Engineer: The target is the bacterial ribonuclease VapC: MITAVDSSVLLDVFLPDPDHGPASAAALRRCLAEGSLIACDVVWAEVAPRFPSEDLVRRAMGELGVAFVAQDEETALLAGSAWRAYRRAGGRRERLVPGFLVGAHARLRADRLLTRDRGFYRRWFRGLRLVEPTP

The starting antibody Fv is: VH: EVQLVESGGGLVQPGGSLRLSCAASGFTFDDYGMHWVRQAPGKGLEWVAGIYPSSGSTYYADSVKGRFTISADTSKNTAYLQMNSLRAEDTAVYYCARNYVLDVLYVDYWGQGTLVTVSS VL: DIQMTQSPSSLSASVGDRVTITCRASQFVLSIFLAWYQQKPGKAPKLLIYGASSLQSGVPSRFSGSGSGTDFTLTISSLQPEDFATYYCQQSTLAYWTFGQGTKVEIK

This is the structural model for those sequences.
């Protein structure tokens, strides 16, 4: 089973966040034991600033078992489609929100998405299986 | 020049209270987490509590939770440790330490320590 | 609630010896959260290694760190007179810090 991971769960570990960190670490470990973990280029870019060097980012992600899996044309076009639906529903953002790229990547490249922001992804990515960290 | 200067240590009886201060200078206080680490005589280091002034988040070791309170006053660049219900096992040198909040967590500077003795 | 256990608790060595100190975590620790400190008597600790293997500025290259997961190692390739001290590992996972109990390196 392939699990995509978003920045919220990874940052719970890397910041770290004492309130959410234990649950997120356990969820990452459980999801890795059930298969593999992946994260897209947006997620890597969002977590990287927490590290003083690129070497440390690669080591941390590698130790967690999180593989880099880039966006492709199909995932980009799905993100654009979800963003169009958002705009038609009254969304006022003039630039694509990164969550659409994360959701589209998970929808097409993984079996599920591990996230703390289930409301956003449930709303804009019908059929995407979501997993949350649980205390 | 970075400085962390601890004060407020002394002799106190079991059940008593003390307030430690860590006066910081030479850096932007809000860019750092502030921590207390103690060392009992002849023993190793034990982390006690941490605070991140920028977010106000506080963290405690299980051994002191409910008895100790960490706080900070950013206008004075000072971190505090309020120690209540003191026990003999709290006897130690208490060090103030800092970590940069945007880097992965390690202590890059330590104060000189202040001695707390809890005995009847 | 991560416990860090160092081995040995103390050792005796001669100048020029290769010294190895180990640190074992009770559960998985990302190497980015693992640091090593040196403490001399009457002094505050001093950072040597961060991120398990990254050498702090100003620390001699005879110090090195390695390891991942639950097992971490500090190595001094050729012990010098100023290296007789107590060494501590530290983990900082989830904003809760834990130190090892320390390893005292003494002159033989």
């Amino acid at each position: 089973m392939i699990t995509a991971v978003d920045s919220s769960v990874l940052l719970d570990v890397f910041l770290p966040d004492p309130d959410h960190g234990p649950a997120s670490a356990a969820a990452l470990r459980r999801c890795l034991a059930e298969g593999s973990l992946i994260a897209c280029d947006v997620v890597w870019a969002e977590v990287a600033p927490r590290f003083p060097s690129e070497d440390l980012v690669r080591r941390a992600m590698g130790e967690l078992g999180v593989a880099f899996v880039a966006q492709d044309e199909e995932t980009a076009l799905l993100a654009g489609s979800a963003w169009r639906a958002y705009r038609r529903a009254g969304g006022r953002r003039e630039r694509l929100v990164p969550g659409f790229l994360v959701g589209a990547h998970a929808r097409l490249r993984a079996d599920r998405l591990l996230t703390r922001d289930r409301g956003f992804y449930r709303r804009w990515f019908r059929g995407l299986r979501l997993v949350e960290p649980t205390p | 020049e970075v400085q962390l200067v601890e004060s407020g240590g002394g002799l106190v009886q079991p059940g008593g209270s003390l307030r430690l201060s860590c006066a910081a200078s030479g850096f932007t206080f809000d860019d750092y987490g502030m921590h207390w680490v103690r060392q009992a005589p002849g023993k190793g280091l034990e982390w006690v509590a941490g605070i991140y002034p920028s977010s106000g988040s506080t963290y405690y070791a299980d051994s002191v939770k409910g008895r100790f309170t960490i706080s900070a006053d950013t206008s004075k660049n000072t971190a505090y440790l309020q120690m209540n219900s003191l026990r003999a096992e709290d006897t130690a040198v208490y060090y103030c330490a800092r970590n940069y909040v945007l880097d992965v967590l390690y202590v890059d500077y330590w104060g000189q320590g202040t001695l707390v003795t809890v005995s009847s | 609630d991560i416990q860090m256990t160092q081995s040995p608790s103390s050792l005796s060595a001669s100048v020029g010896d290769r010294v190895t100190i180990t640190c074992r975590a009770s559960q998985f620790v990302l190497s980015i959260f693992l640091a090593w400190y040196q403490q001399k008597p009457g002094k505050a600790p001093k950072l040597l290694i961060y991120g398990a293997s990254s050498l702090q500025s100003g620390v001699p290259s005879r110090f090195s760190g390695s390891g991942s997961g639950t097992d971490f190692t500090l190595t001094i390739s050729s012990l010098q007179p100023e290296d007789f001290a107590t060494y501590y590992c530290q983990q900082s996972t989830l904003a809760y810090w834990t130190f090892g109990q320390g390893t005292k390196v003494e002159i033989k």

Analyst: None of these binders has been made or tested, so all structures and effects on binding are predictions.

Engineer: Take HC and LC as the binder's heavy and light chains, with unprefixed residues belonging to the target and each chain numbered sequentially. What does LC I32M+F33K do?

Analyst: It is predicted to be very harmful. In the starting design, LC I32 rests against F14, F51, L56 and A60, and LC F33 against V13 and F14. The mutant cannot be placed reliably. Lysine probably suits this hydrophobic patch poorly, though methionine may share the blame.

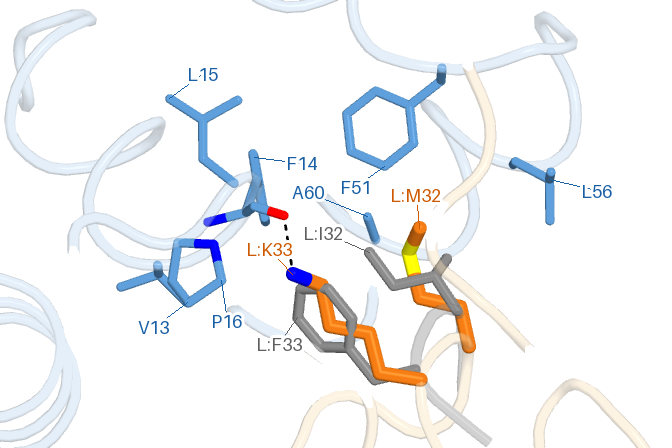
LC I32M+F33K near target V13, F14, F51, L56 and A60, with old side chains gray, new ones orange and target residues blue. Here and below, any dashes link polar atoms that lie close in one sampled model; the text goes by what most predictions agree on, which may be fewer bonds.

Engineer: And HC Y59M+L105E?

Analyst: That pair is predicted to be harmful. Originally HC Y59 lies against P18 and HC L105 against P16, but the mutant's placement is uncertain. Losing a ring beside one proline, or adding charge beside the other, could spoil the packing.

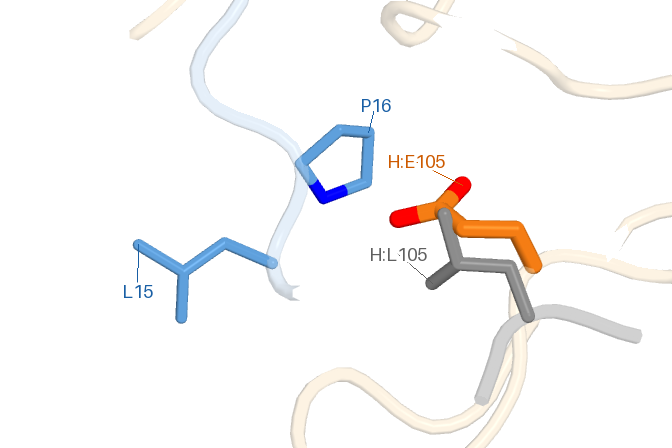
HC L105E beside target L15 and P16.

Engineer: What about HC L102N?

Analyst: Predicted to be helpful, it becomes the incumbent. This CDR-H3 leucine only grazes P49, R50 and F51, and asparagine grazes just R50. Elsewhere, LC S31 and the backbone of framework residue LC G67 gain hydrogen bonds to R59. A polar residue may suit this lightly engaged position and let the binder settle differently.

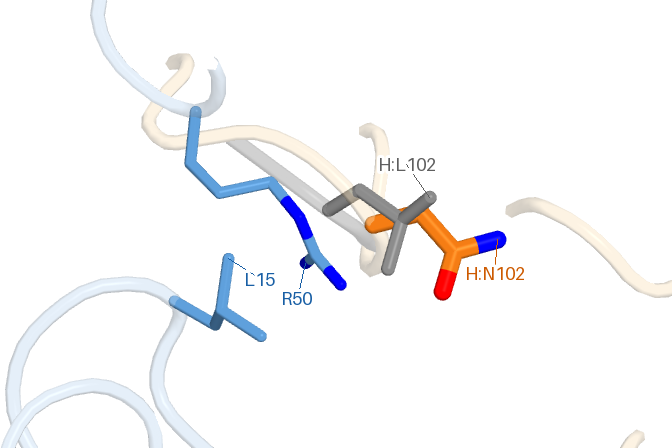
HC L102N near target L15 and R50, with the old binder laid onto the new pose.

Engineer: How does HC Y52L+Y59V with LC F28D compare?

Analyst: It is predicted to be harmless but no improvement, so the incumbent stays. Both HC tyrosines give up their packing on P18, LC position 28 leaves E63, and the LC G67 bond to R59 disappears. The contacts don't explain why this costs so little.

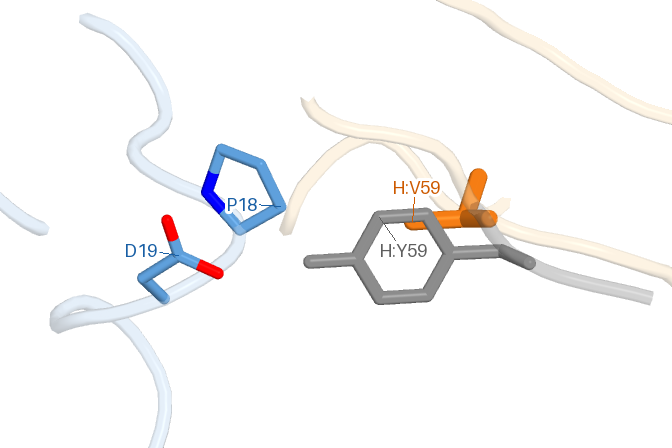
HC Y59V beside target P18 and D19.

Engineer: What happens with HC N99D and LC S53D+L94F?

Analyst: Together they are predicted to be helpful, and all three are kept. In CDR-L2, LC D53 turns a hydrogen bond with R59 into a salt bridge. In CDR-L3, LC F94 covers G21 and P22 as leucine does, but also reaches A25. HC position 99 has no stable contact either way. Charge pairing and broader packing are both plausible contributors, but this mutant doesn't separate them.

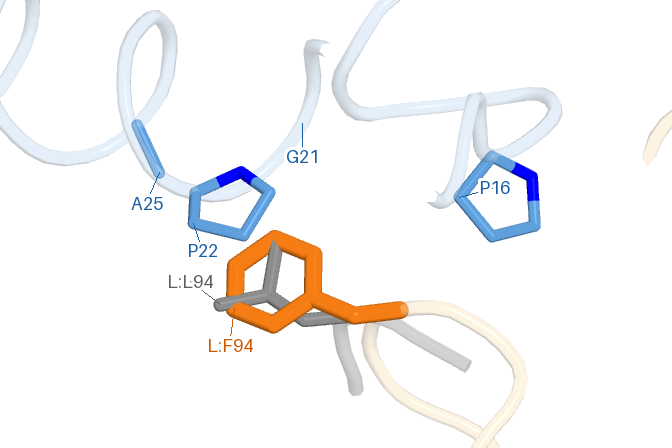
LC L94F with target G21, P22 and A25.

Engineer: And LC G51L+S54D+F94W?

Analyst: This mutant is predicted to be harmful. LC L51 presses on L56, which glycine only brushes, while LC D54 loses serine's faint contact there. LC W94 adds V13 and P16. Although HC D103 gains a salt bridge to R50, HC V104 loses its backbone hydrogen bond with R50 and its packing on R50 and F51, which may outweigh the gains.

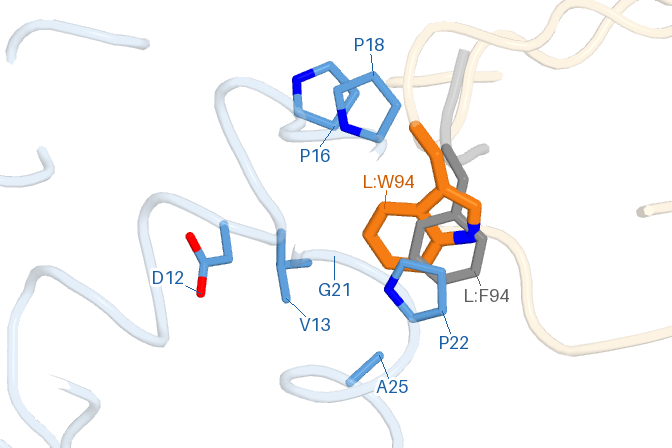
LC F94W among target V13, P16, G21, P22 and A25.

Engineer: What does LC F94W do alone?

Analyst: It too is predicted to be harmful. Tryptophan retains G21, P22 and A25 and extends to V13 and P16, so touching more of the target is not enough. The larger ring may fit this helix surface less comfortably.

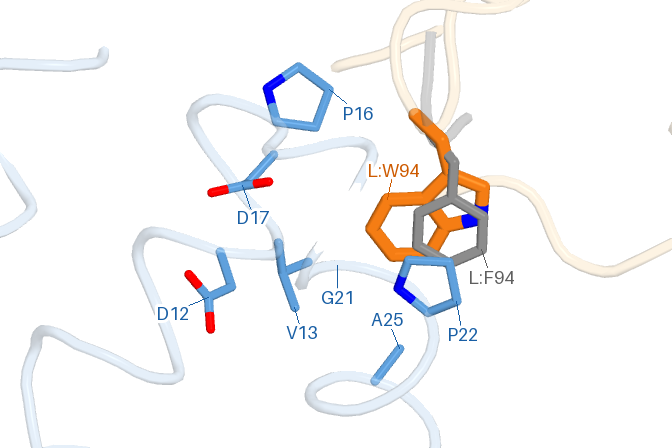
LC F94W alone, with target V13, P16, G21, P22 and A25.

Engineer: How about LC L30V?

Analyst: This small change is predicted to be very harmful. In CDR-L1, leucine reaches F14, E63 and L64, whereas valine meets A60 and L64. HC V104 also loses F51 and its backbone bond to R50. Valine seems too short to reach F14, and new packing elsewhere on V13 and P16 doesn't compensate.

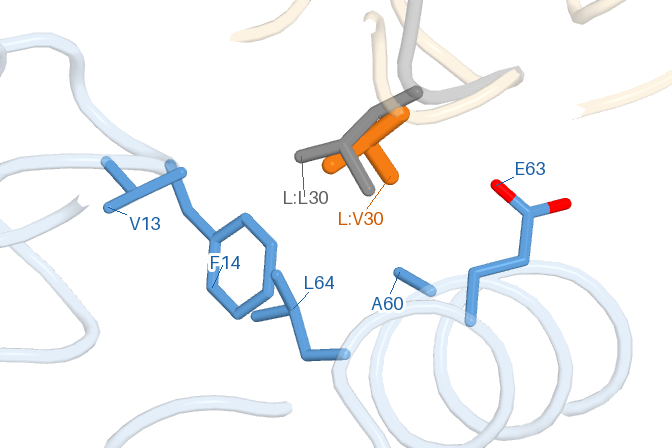
LC L30V near target F14, A60, E63 and L64.

Engineer: And LC L30Y?

Analyst: Tyrosine is also predicted to be very harmful. It keeps E63 and L64 but misses F14, and HC V104 stops packing against R50. Both the smaller and the larger replacement lose F14, suggesting that leucine's particular shape matters.

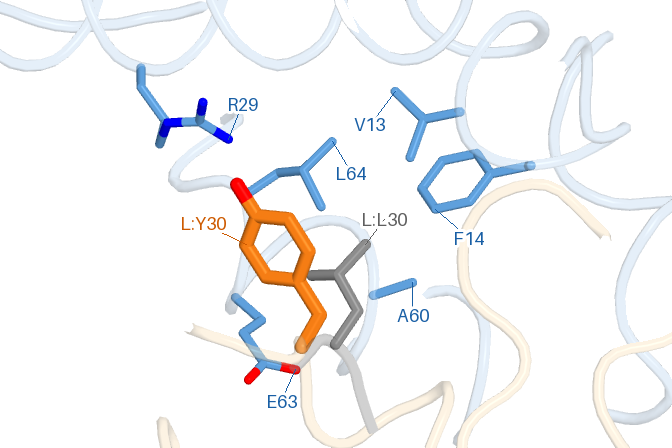
LC L30Y near target F14, E63 and L64.

Engineer: What about LC F94Y?

Analyst: The added hydroxyl is predicted to be harmful. The ring still covers G21, P22 and A25, so local contacts don't explain it. Further away, HC L105 gains P16, but HC V104 loses its packing and backbone bond with R50, perhaps reflecting a shifted binder.

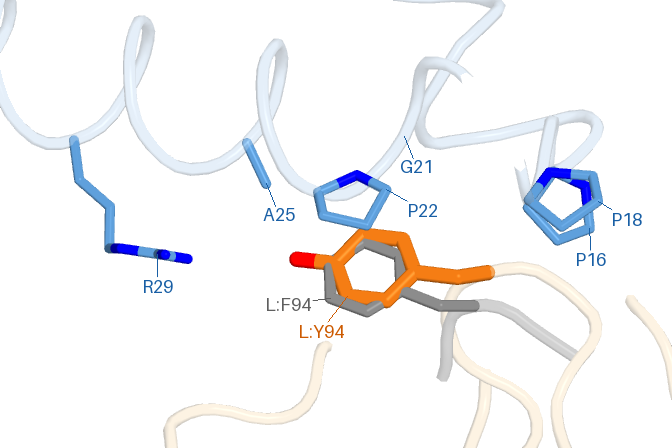
LC F94Y beside target G21, P22 and A25.

Engineer: How does HC D103S with LC S31K+D53S fare?

Analyst: It is predicted to be severely harmful, with no dependable bound arrangement. In the incumbent, HC D103 only skims the target, but LC S31 lies against R59 and hydrogen-bonds to E63, and LC D53 pairs with R59. Removing that acid while putting lysine near the arginine probably trades attraction for repulsion.

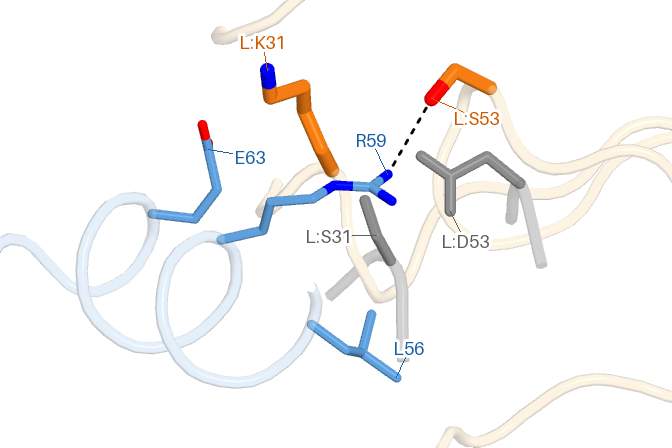
LC S31K+D53S with target L56, R59 and E63.

Engineer: And HC V101Y+D103W with LC F33L?

Analyst: The combination is predicted to be very harmful. HC W103 turns a glancing contact into packing on R50 and a hydrogen bond to its backbone, while HC Y101 brushes R50 instead of L15. However, LC L33 loses phenylalanine's hold on F14 and P16, and HC V104 no longer packs against R50. The new contacts may be a poor exchange for that hydrophobic coverage.

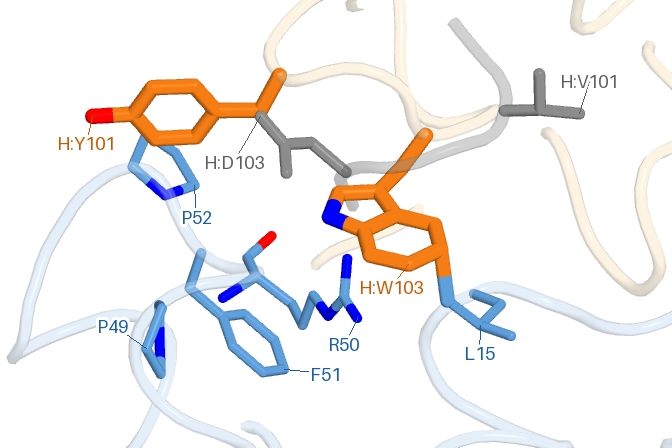
HC V101Y+D103W near target L15, P49, R50 and F51.

Engineer: What does LC T93R+A95G do?

Analyst: It is predicted to be helpful and becomes the incumbent. LC position 93 has no lasting contact before or after, and LC G95 gives up alanine's packing on P18, merely grazing P16. Meanwhile HC Y52 and HC V101 settle onto P16 as LC F33 leaves it. Glycine might let the loops rearrange, but neither mutation can be credited alone.

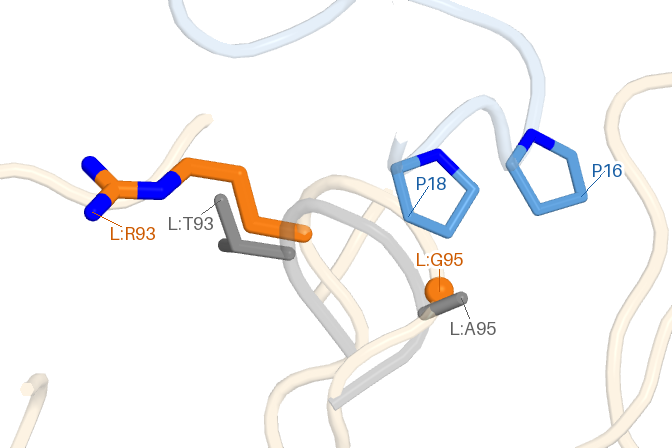
LC T93R+A95G with target P16 and P18.

Engineer: What about HC Y59K+Y100I+V104L?

Analyst: These are predicted to be very harmful together. HC V104 nestles against F14, R50 and F51 and bonds backbone to backbone with R50, whereas leucine only skims P52. HC K59 keeps P18 but loses tyrosine's hydrogen bond to D19, and HC I100 loses a faint P16 contact. HC Y52 and HC S57 also let go of that target loop. Leucine may be too long for valine's site, though its effect isn't isolated.

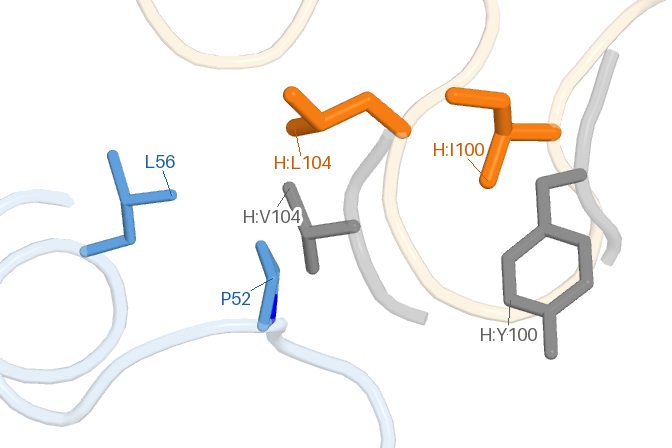
HC Y100I+V104L near target P52 and L56, with the old binder laid onto the new pose.

Engineer: And HC N102K with LC S54K+F94L?

Analyst: That is predicted to be strongly harmful. HC K102 preserves the backbone bond to R50. LC K54 packs more firmly on L56 than serine does and forms a salt bridge with D55, but it sits near positive R59, while LC D53 ends up near negative D55. LC L94 loses A25. Repulsion and reduced packing could both contribute.

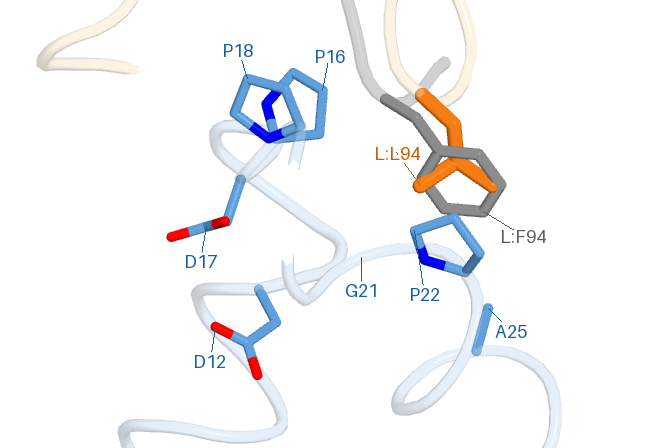
LC F94L beside target G21, P22 and A25.

Engineer: Which design is best overall?

Analyst: The incumbent, carrying HC N99D+L102N and LC S53D+T93R+L94F+A95G. It is predicted to be far better than the start, with a confidently modelled interface. Its sequence is: VH: EVQLVESGGGLVQPGGSLRLSCAASGFTFDDYGMHWVRQAPGKGLEWVAGIYPSSGSTYYADSVKGRFTISADTSKNTAYLQMNSLRAEDTAVYYCARDYVNDVLYVDYWGQGTLVTVSS VL: DIQMTQSPSSLSASVGDRVTITCRASQFVLSIFLAWYQQKPGKAPKLLIYGADSLQSGVPSRFSGSGSGTDFTLTISSLQPEDFATYYCQQSRFGYWTFGQGTKVEIK

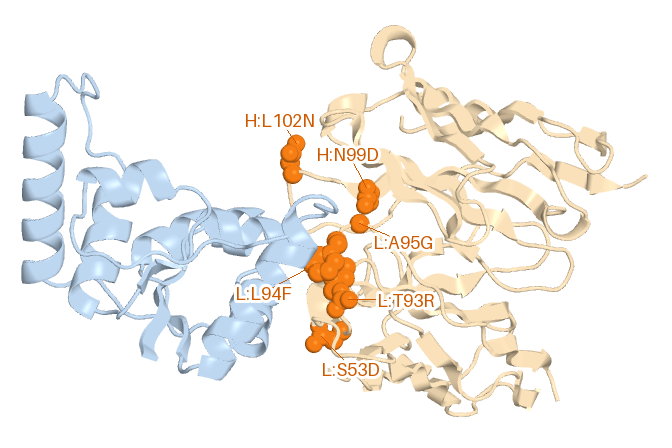
The whole final complex, with the target pale blue, the binder pale orange and side chains that differ from the start as orange spheres.

Engineer: What does this target want from a binder?

Analyst: The predictions favor closely fitted hydrophobic side chains around F14 and F51, supplied by LC L30, LC I32, LC F33 and HC V104, with the CDR-H3 backbone bonding to R50. At R59 and E63, they favor a small hydrogen-bonding residue, LC S31, alongside an acid, LC D53. Phenylalanine is preferred at LC position 94, over G21, P22 and A25. HC Y52, HC S57 and HC Y59 offer rings and hydroxyls to the loop from P16 to D19, though one earlier mutant tolerates losing both tyrosines.

The predictions most directly disfavor valine or tyrosine at LC position 30 and tryptophan or tyrosine at LC position 94. Combined mutants also argue against lysine near R59 or the hydrophobic patch, and against gaining peripheral contacts at the cost of unseating HC V104.